# Minibinder mutants against a Hyphomicrobium DUF4424 domain-containing protein

Target sequence: MFFRLRVAVFALLALVAGDFSGQVRAQCRMNSPDTVISGITLTDSESAVRVVGADAELIENDHDLPHARFVSTNGAEELVLFAPYGANPDEYAEAEVRVAGTEALTLRDLPIETFTTGRGVALGMTIKEVEALFGRCVKSRQRSGNEVFIEYEIKNADRDPEIGRFSFPLYYAEYEFQRGKLVRFRFGFAYP

Starting binder: DLADLFEDPEDRAWFRAFEKIVRKLLAKYREARRRSGDHRRHLRKFLRRLRLAFERFIERIRRR

Co-folded model of the target and the binder:
Amino acid sequence: MFFRLRVAVFALLALVAGDFSGQVRAQCRMNSPDTVISGITLTDSESAVRVVGADAELIENDHDLPHARFVSTNGAEELVLFAPYGANPDEYAEAEVRVAGTEALTLRDLPIETFTTGRGVALGMTIKEVEALFGRCVKSRQRSGNEVFIEYEIKNADRDPEIGRFSFPLYYAEYEFQRGKLVRFRFGFAYP
Amino acid sequence: DLADLFEDPEDRAWFRAFEKIVRKLLAKYREARRRSGDHRRHLRKFLRRLRLAFERFIERIRRR
């Protein structure tokens, strides 16, 4: 290539590139992410074994991660513990609590009346109470009639000083409300 | 390192997570095959779990 052509191309590129500006976006993060459900620390097999036992053969289907299901003492609440593919049965990375349906009557009961997170989340809490715990930095907030769905997310969770125990890329937390009352929540460390 | 095929650091992190899952699935398959004569059943379990893990990995990459 001729030297003069290269100089002309460089000068043109410099003129075009001279006004290049990037937009800096402030990234916010949810407050105080939950990692504990009813004394089970997620990813901690000792705490899981202590609360739900070591004998789970996980339920597997084409829709959900391998998981174990339990009900509260009175049958009103359901706890679901999810394991990543390939994990041992007591290595739960995600948890869900919801109002129990009629199908839940056949599940194992735990000696626990109310499933409560380490940050104090339990079914029946209001939207305001949940937002007071975790703040307003949400991934999404959706309303449909009497239902509200709030989702929080922490990207690059493997670098987060508060929750970075496993090398996993994402933490999430979901809160579903009916008539302003929490009826389902799910949180933990997302794996493929 | 196969994760270096991905330019985006987030994609690399998802791929590393997927690699860990594949290695764990393979180890469980090998152990189950050693302990049981039902080799076809354990192979089907391994392949199904691998497919489901791969589909979730692809979903994570595509949702960006």

All structures and binding effects described here were computed, not measured.

## p.Glu10Ser

Glu10, in the binder's first helix, only grazed target Lys155. Replacing it with serine was predicted to boost binding, and the mutant became the incumbent.

Ser10 made a backbone hydrogen bond with target Asn156, and the pose shifted. Binder Arg56 and Arg60 gained salt bridges to target Glu94 and Glu153, respectively, although Arg60 also neared the like charge of target Lys155. Binder Leu25 lost target Gly86, and binder Arg56 lost target Tyr85. The benefit may have come from this overall reseating.

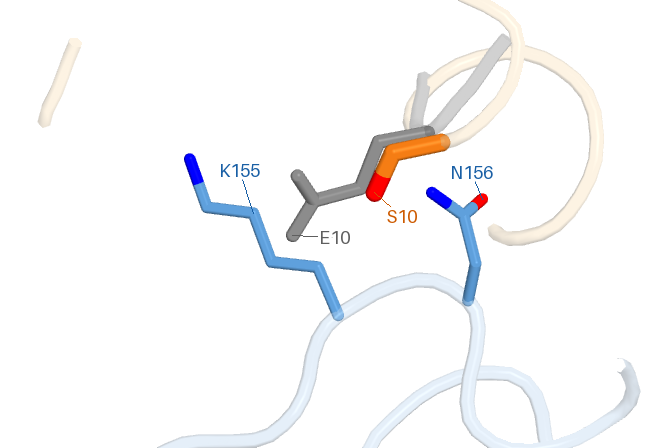
p.Glu10Ser near target Lys155 and Asn156, with the old side chain gray, the new one orange and target residues blue. These views use one predicted model apiece and draw its polar contacts as dashes; the description keeps to bonds found in a majority of the models.

## p.Ala13Asn

Binder Ala13, in the first helix, lightly touched target Asp158 and Pro169. Asparagine here was predicted to diminish binding sharply. No reliable pose emerged, perhaps because asparagine is bulkier and less suited to a helix.

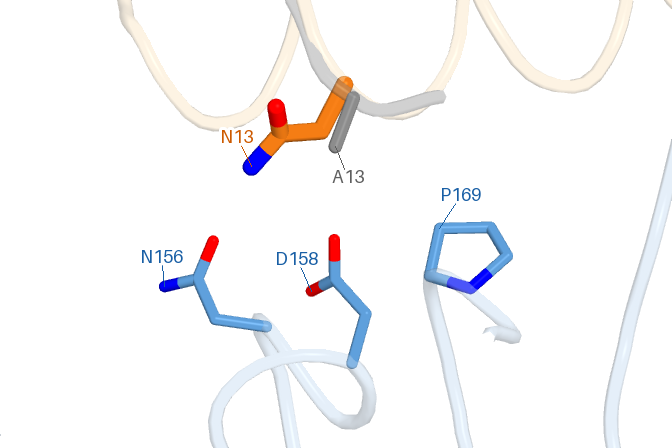
p.Ala13Asn beside target Asn156, Asp158 and Pro169.

## p.Leu25Phe

Further along that helix, Leu25 rested against target Tyr85. The prediction for phenylalanine was greatly diminished binding. The mutant could not be placed with confidence, and its rigid ring may have needed more room than leucine.

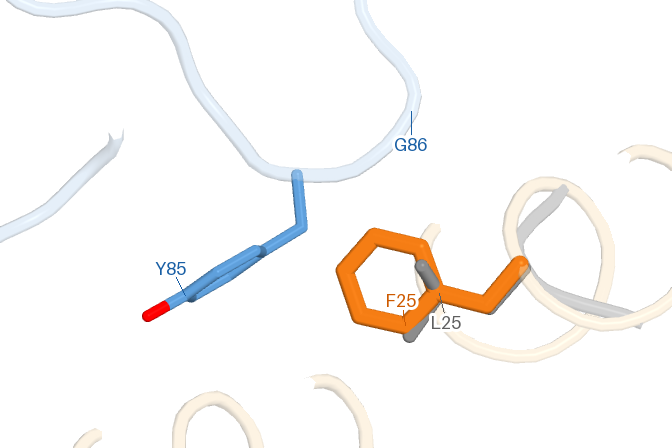
p.Leu25Phe with target Tyr85 and Gly86.

## p.Ala53Ser

Ala53, in the binder's second helix, packed against target Tyr85. Serine was predicted to boost binding and was carried forward.

In a shifted pose, Ser53 kept that packing and hydrogen-bonded to the backbone of target Pro192. The hydroxyl probably helped by reaching a polar partner while adding little bulk.

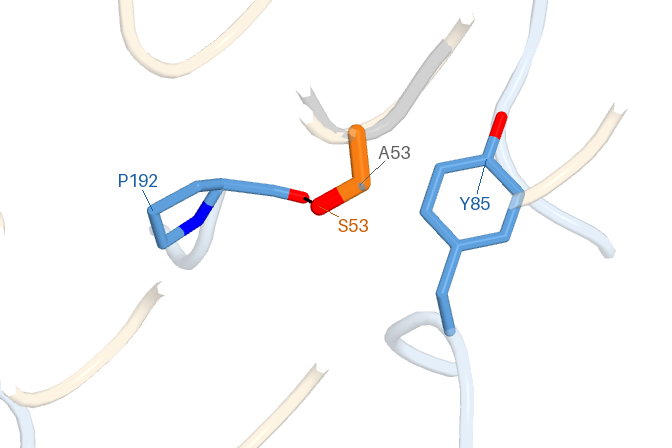
p.Ala53Ser with target Tyr85 and Pro192.

## p.Ile21Trp and p.Arg49Trp

Ile21, in the first helix, lay against target Tyr85 and Tyr191. Arg49, in the second, touched target Tyr85 and formed a salt bridge with target Glu60. Together, the tryptophans were predicted to diminish binding severely. There was no dependable pose. Crowding around target Tyr85 was plausible, but neither change could be singled out.

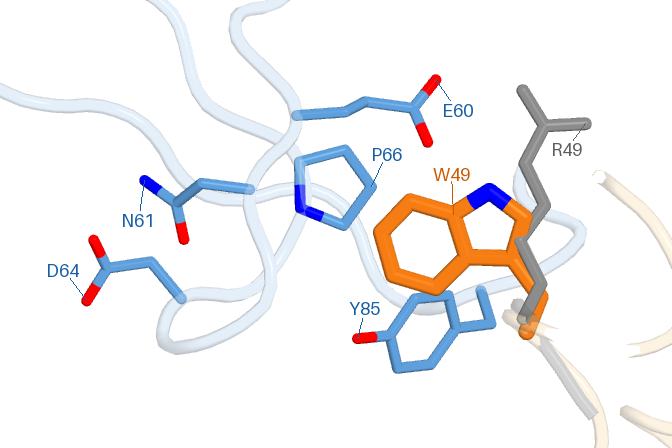
p.Arg49Trp, one of the paired changes, near target Glu60, Asn61 and Tyr85.

## p.Ile21Val and p.Leu52Lys

This mutant shortened binder Ile21, which contacted target Tyr85 and Tyr191, and put a charge on second-helix Leu52, which contacted target Asp62 and Tyr85. A predicted boost in binding made it the incumbent.

The pose shifted, and Val21 retained only the Tyr191 contact. Lys52 preserved leucine's packing while adding a salt bridge and a hydrogen bond to the backbone of target Asp62. Lysine's hydrocarbon stem and charged tip seemed to suit a site both aromatic and acidic, though the changes were not tested separately.

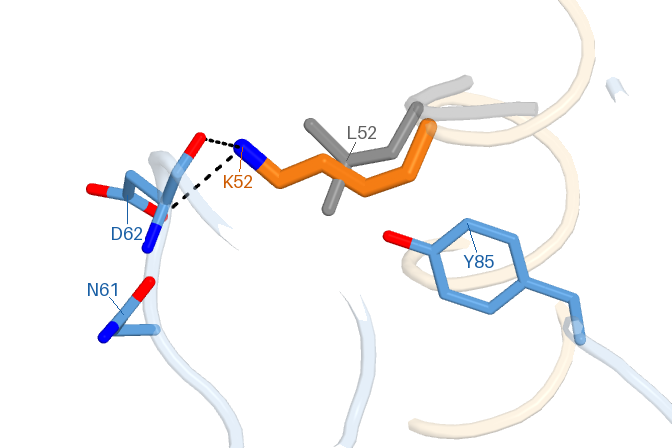
p.Leu52Lys with target Asn61, Asp62 and Tyr85.

## p.Phe57Leu and p.Arg64Ser

Second-helix Phe57 packed on target Pro192, while Arg64, at the binder's tail, sat near the like charge of target Lys155. With leucine and serine in their places, predicted binding was essentially unchanged, so the incumbent stayed.

Leu57 only brushed the proline, Ser64 had no steady partner, and binder Arg60 no longer neared target Lys155. Reduced repulsion may have offset lost packing, or neither mattered much.

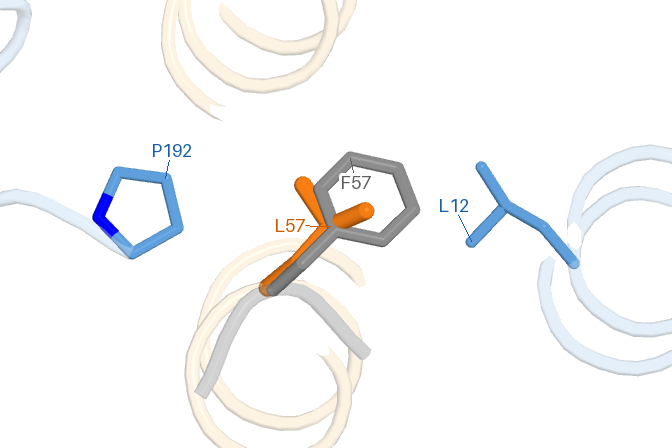
p.Phe57Leu with target Pro192.

## p.Phe18Asp

Phe18, in the first helix, also packed against target Pro192. Aspartate was predicted to diminish binding drastically. No trustworthy pose was found. A carboxylate probably made a poor substitute for an aromatic ring against proline, and may also have disturbed the binder's own core.

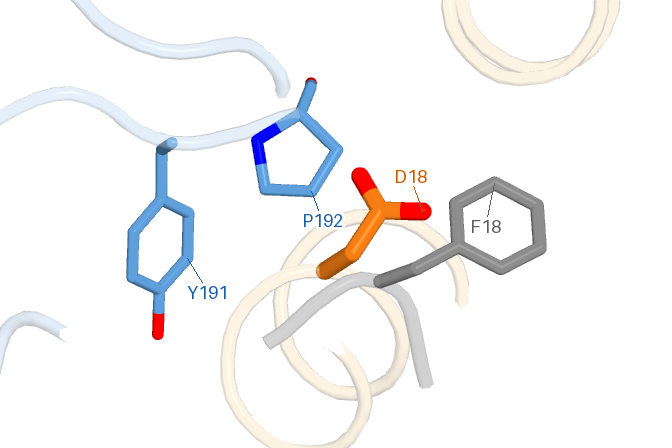
p.Phe18Asp near target Tyr191 and Pro192.

## p.Phe57Tyr

This change added a hydroxyl to binder Phe57, whose ring met target Pro192. It was predicted to leave binding about the same and was not kept. Tyr57 packed on the same proline without finding a hydrogen bond to the target, suggesting that the hydroxyl had little to offer.

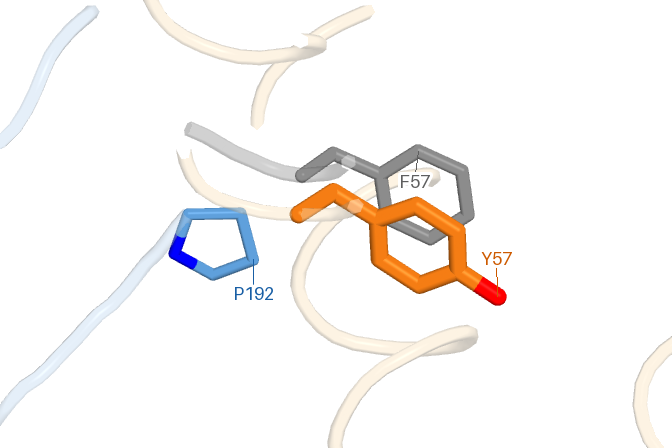
p.Phe57Tyr against target Pro192.

## p.Arg49Glu

Binder Arg49 paired with target Glu60 and leaned on target Tyr85. Reversing its charge made little difference to predicted binding, and the incumbent remained.

Glu49 still touched the tyrosine but now faced a like charge. Binder Lys45 took over the salt bridge to target Glu60, which may have compensated. Binder Lys52 also moved its hydrogen bond from the backbone of target Asp62 to that of Asn61.

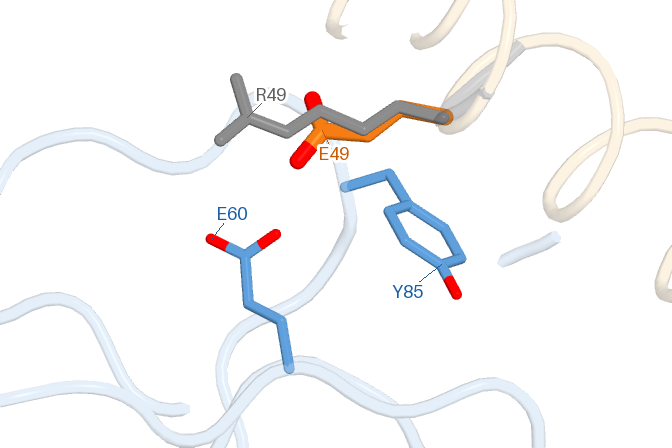
p.Arg49Glu with target Glu60 and Tyr85.

## p.Lys52Leu and p.Ser53Ala

These changes restored the binder's starting residues. Lys52 had been salt-bridged and hydrogen-bonded to target Asp62, Ser53 had bonded to the backbone of target Pro192, and both touched target Tyr85. The reversion was predicted to diminish binding and was dropped.

The packing survived, but those polar bonds disappeared. Binder Arg51 formed a salt bridge to target Asp62, apparently too little to make up for their combined loss.

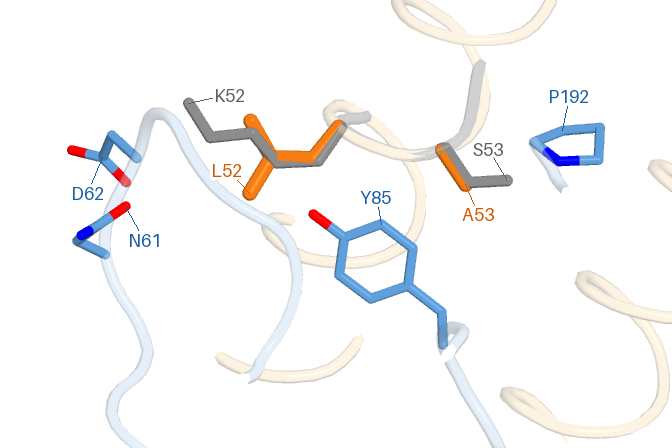
p.Lys52Leu and p.Ser53Ala with target Asn61, Asp62, Tyr85 and Pro192.

## p.Arg56Tyr

Arg56, in the second helix, packed against target Leu65, Tyr85 and Pro192 and hydrogen-bonded to the backbone of target Tyr191. Tyrosine was predicted to diminish binding steeply. The mutant had no convincing pose, possibly because a stiff ring could not reproduce arginine's flexible reach and charged tip.

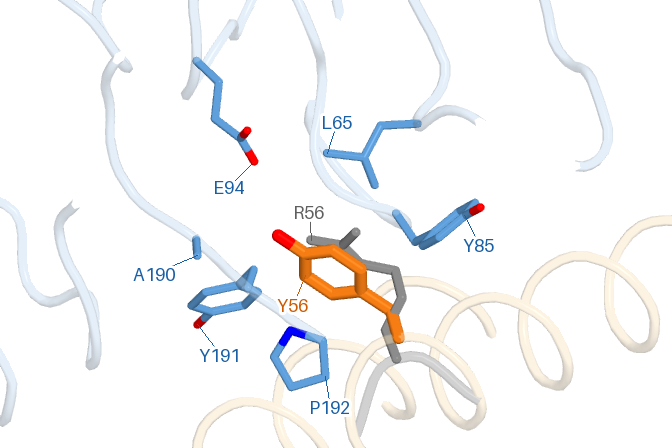
p.Arg56Tyr among target Leu65, Tyr85, Glu94, Tyr191 and Pro192.

## p.Ala13Pro

In the incumbent, binder Ala13 packed on target Pro169. For proline at this position, binding was predicted to be heavily diminished. The pose was uncertain. Proline lacks the amide hydrogen that a helix relies on, so both it and asparagine suggested a need for a compact, helix-friendly residue.

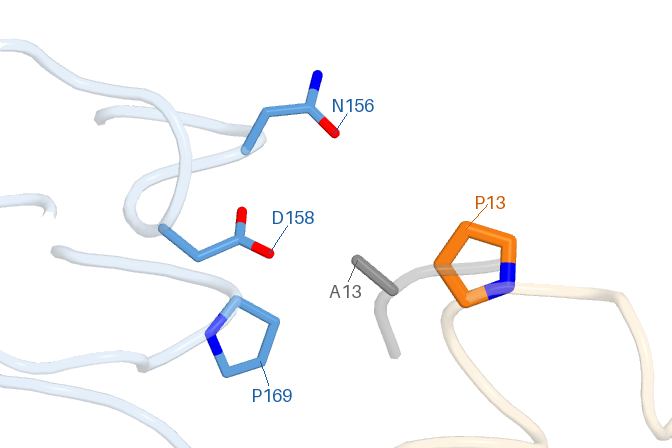
p.Ala13Pro near target Asn156, Asp158 and Pro169.

## p.Lys20Asp

Lys20, in the first helix, made only glancing contact with target Tyr191. Aspartate was predicted to boost binding, giving a new incumbent.

Asp20 both packed against the tyrosine and hydrogen-bonded to it, while binder Phe57 lost its packing on target Pro192. A short hydrogen-bond acceptor probably matched the tyrosine better than a long, mobile lysine.

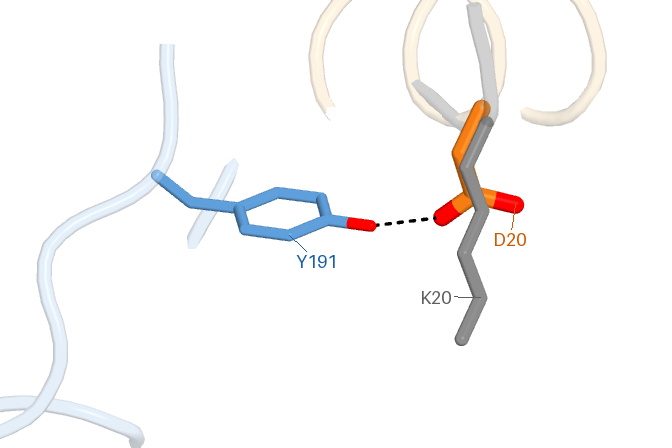
p.Lys20Asp beside target Tyr191.

## p.Val21Ile and p.Arg56Glu

Binder Val21 now touched target Tyr85 and Tyr191. Binder Arg56 packed on target Leu65 and Pro192, formed a salt bridge with Glu94 and bonded to the Tyr191 backbone. The paired changes were predicted to diminish binding greatly.

No reliable pose resulted. Earlier designs had accommodated Ile21, making repulsion between binder Glu56 and target Glu94 the likelier cause, although this mutant could not separate the effects.

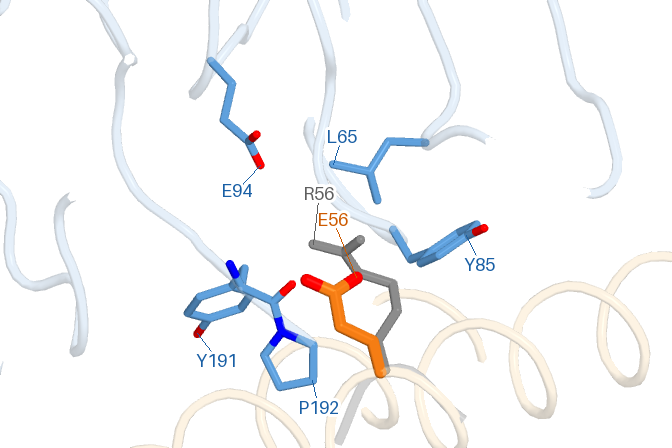
p.Arg56Glu, one of the paired changes, with target Leu65, Tyr85, Glu94, Tyr191 and Pro192.

## p.Arg56Tyr with Asp20 present

This change was repeated in the newer incumbent, where binder Arg56 engaged target Leu65, Glu94, Tyr191 and Pro192. A large loss of binding was again predicted.

This time a pose emerged, with Tyr56 against target Tyr191 and Pro192. The salt bridge, backbone hydrogen bond and Leu65 contact were gone, suggesting that aromatic packing could not replace them.

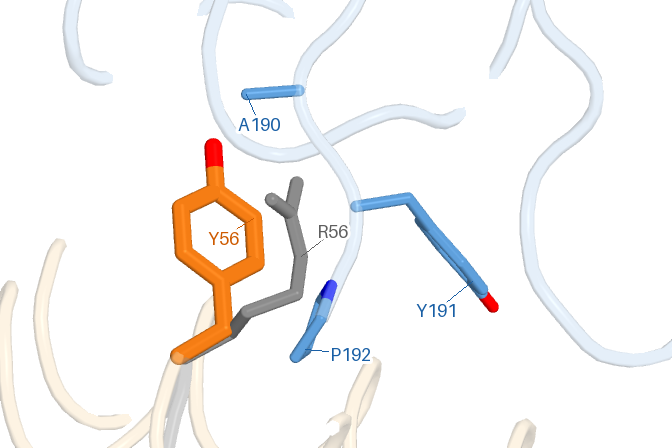
p.Arg56Tyr with target Ala190, Tyr191 and Pro192.

## p.Lys24Ile

Lys24, in the first helix, lay against target Gly86. Isoleucine was predicted to diminish binding dramatically. The mutant could not be placed reliably, and the modest original contact did not explain so large an effect.

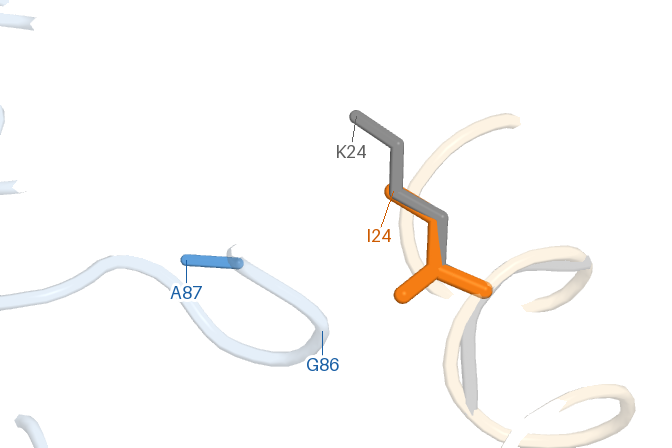
p.Lys24Ile near target Gly86 and Ala87.

## Final design

The best design carried p.Glu10Ser, p.Lys20Asp, p.Ile21Val, p.Leu52Lys and p.Ala53Ser. It was predicted to bind far better than the starting binder, with a confidently modelled interface.

Final sequence: DLADLFEDPSDRAWFRAFEDVVRKLLAKYREARRRSGDHRRHLRKFLRRLRKSFERFIERIRRR

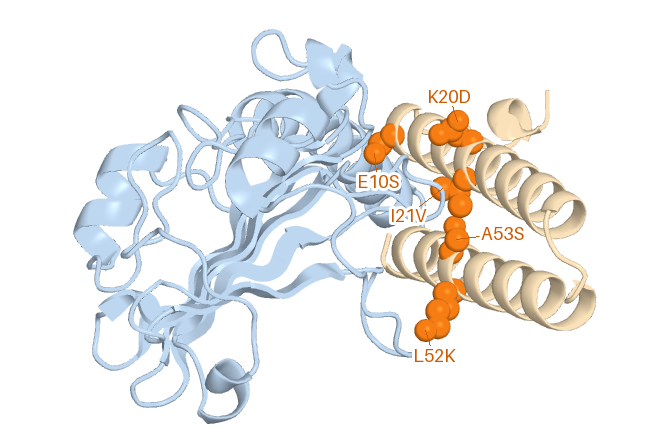
The whole final complex, with the target pale blue, the binder pale orange and side chains that differ from the start as orange spheres.

## What the predictions favored

The predictions favored close packing on target Tyr85, Pro169, Tyr191 and Pro192. In the binder's first helix, this came from small Ala13 and Ala17, aromatic Trp14 and Phe18, and aliphatic Val21 and Leu25. Binder Lys24 and Lys28 lay along target Gly86. Trp14, Ala17 and Lys28 were never varied, so their importance rested on contacts alone.

Short polar residues were favored at binder positions 10, 20 and 53, reaching target Asn156, Tyr191 and the Pro192 backbone, respectively. Long, positive side chains suited the acidic sites, with binder Lys52 at target Asp62 and especially binder Arg56 at target Glu94 and the Tyr191 backbone. Binder position 49 tolerated a charge reversal, and position 57 tolerated tyrosine or, alongside p.Arg64Ser, leucine.

The predictions argued against replacing binder Arg56, putting asparagine or proline at 13, aspartate at 18, isoleucine at 24 or phenylalanine at 25, and introducing tryptophans at 21 and 49 together.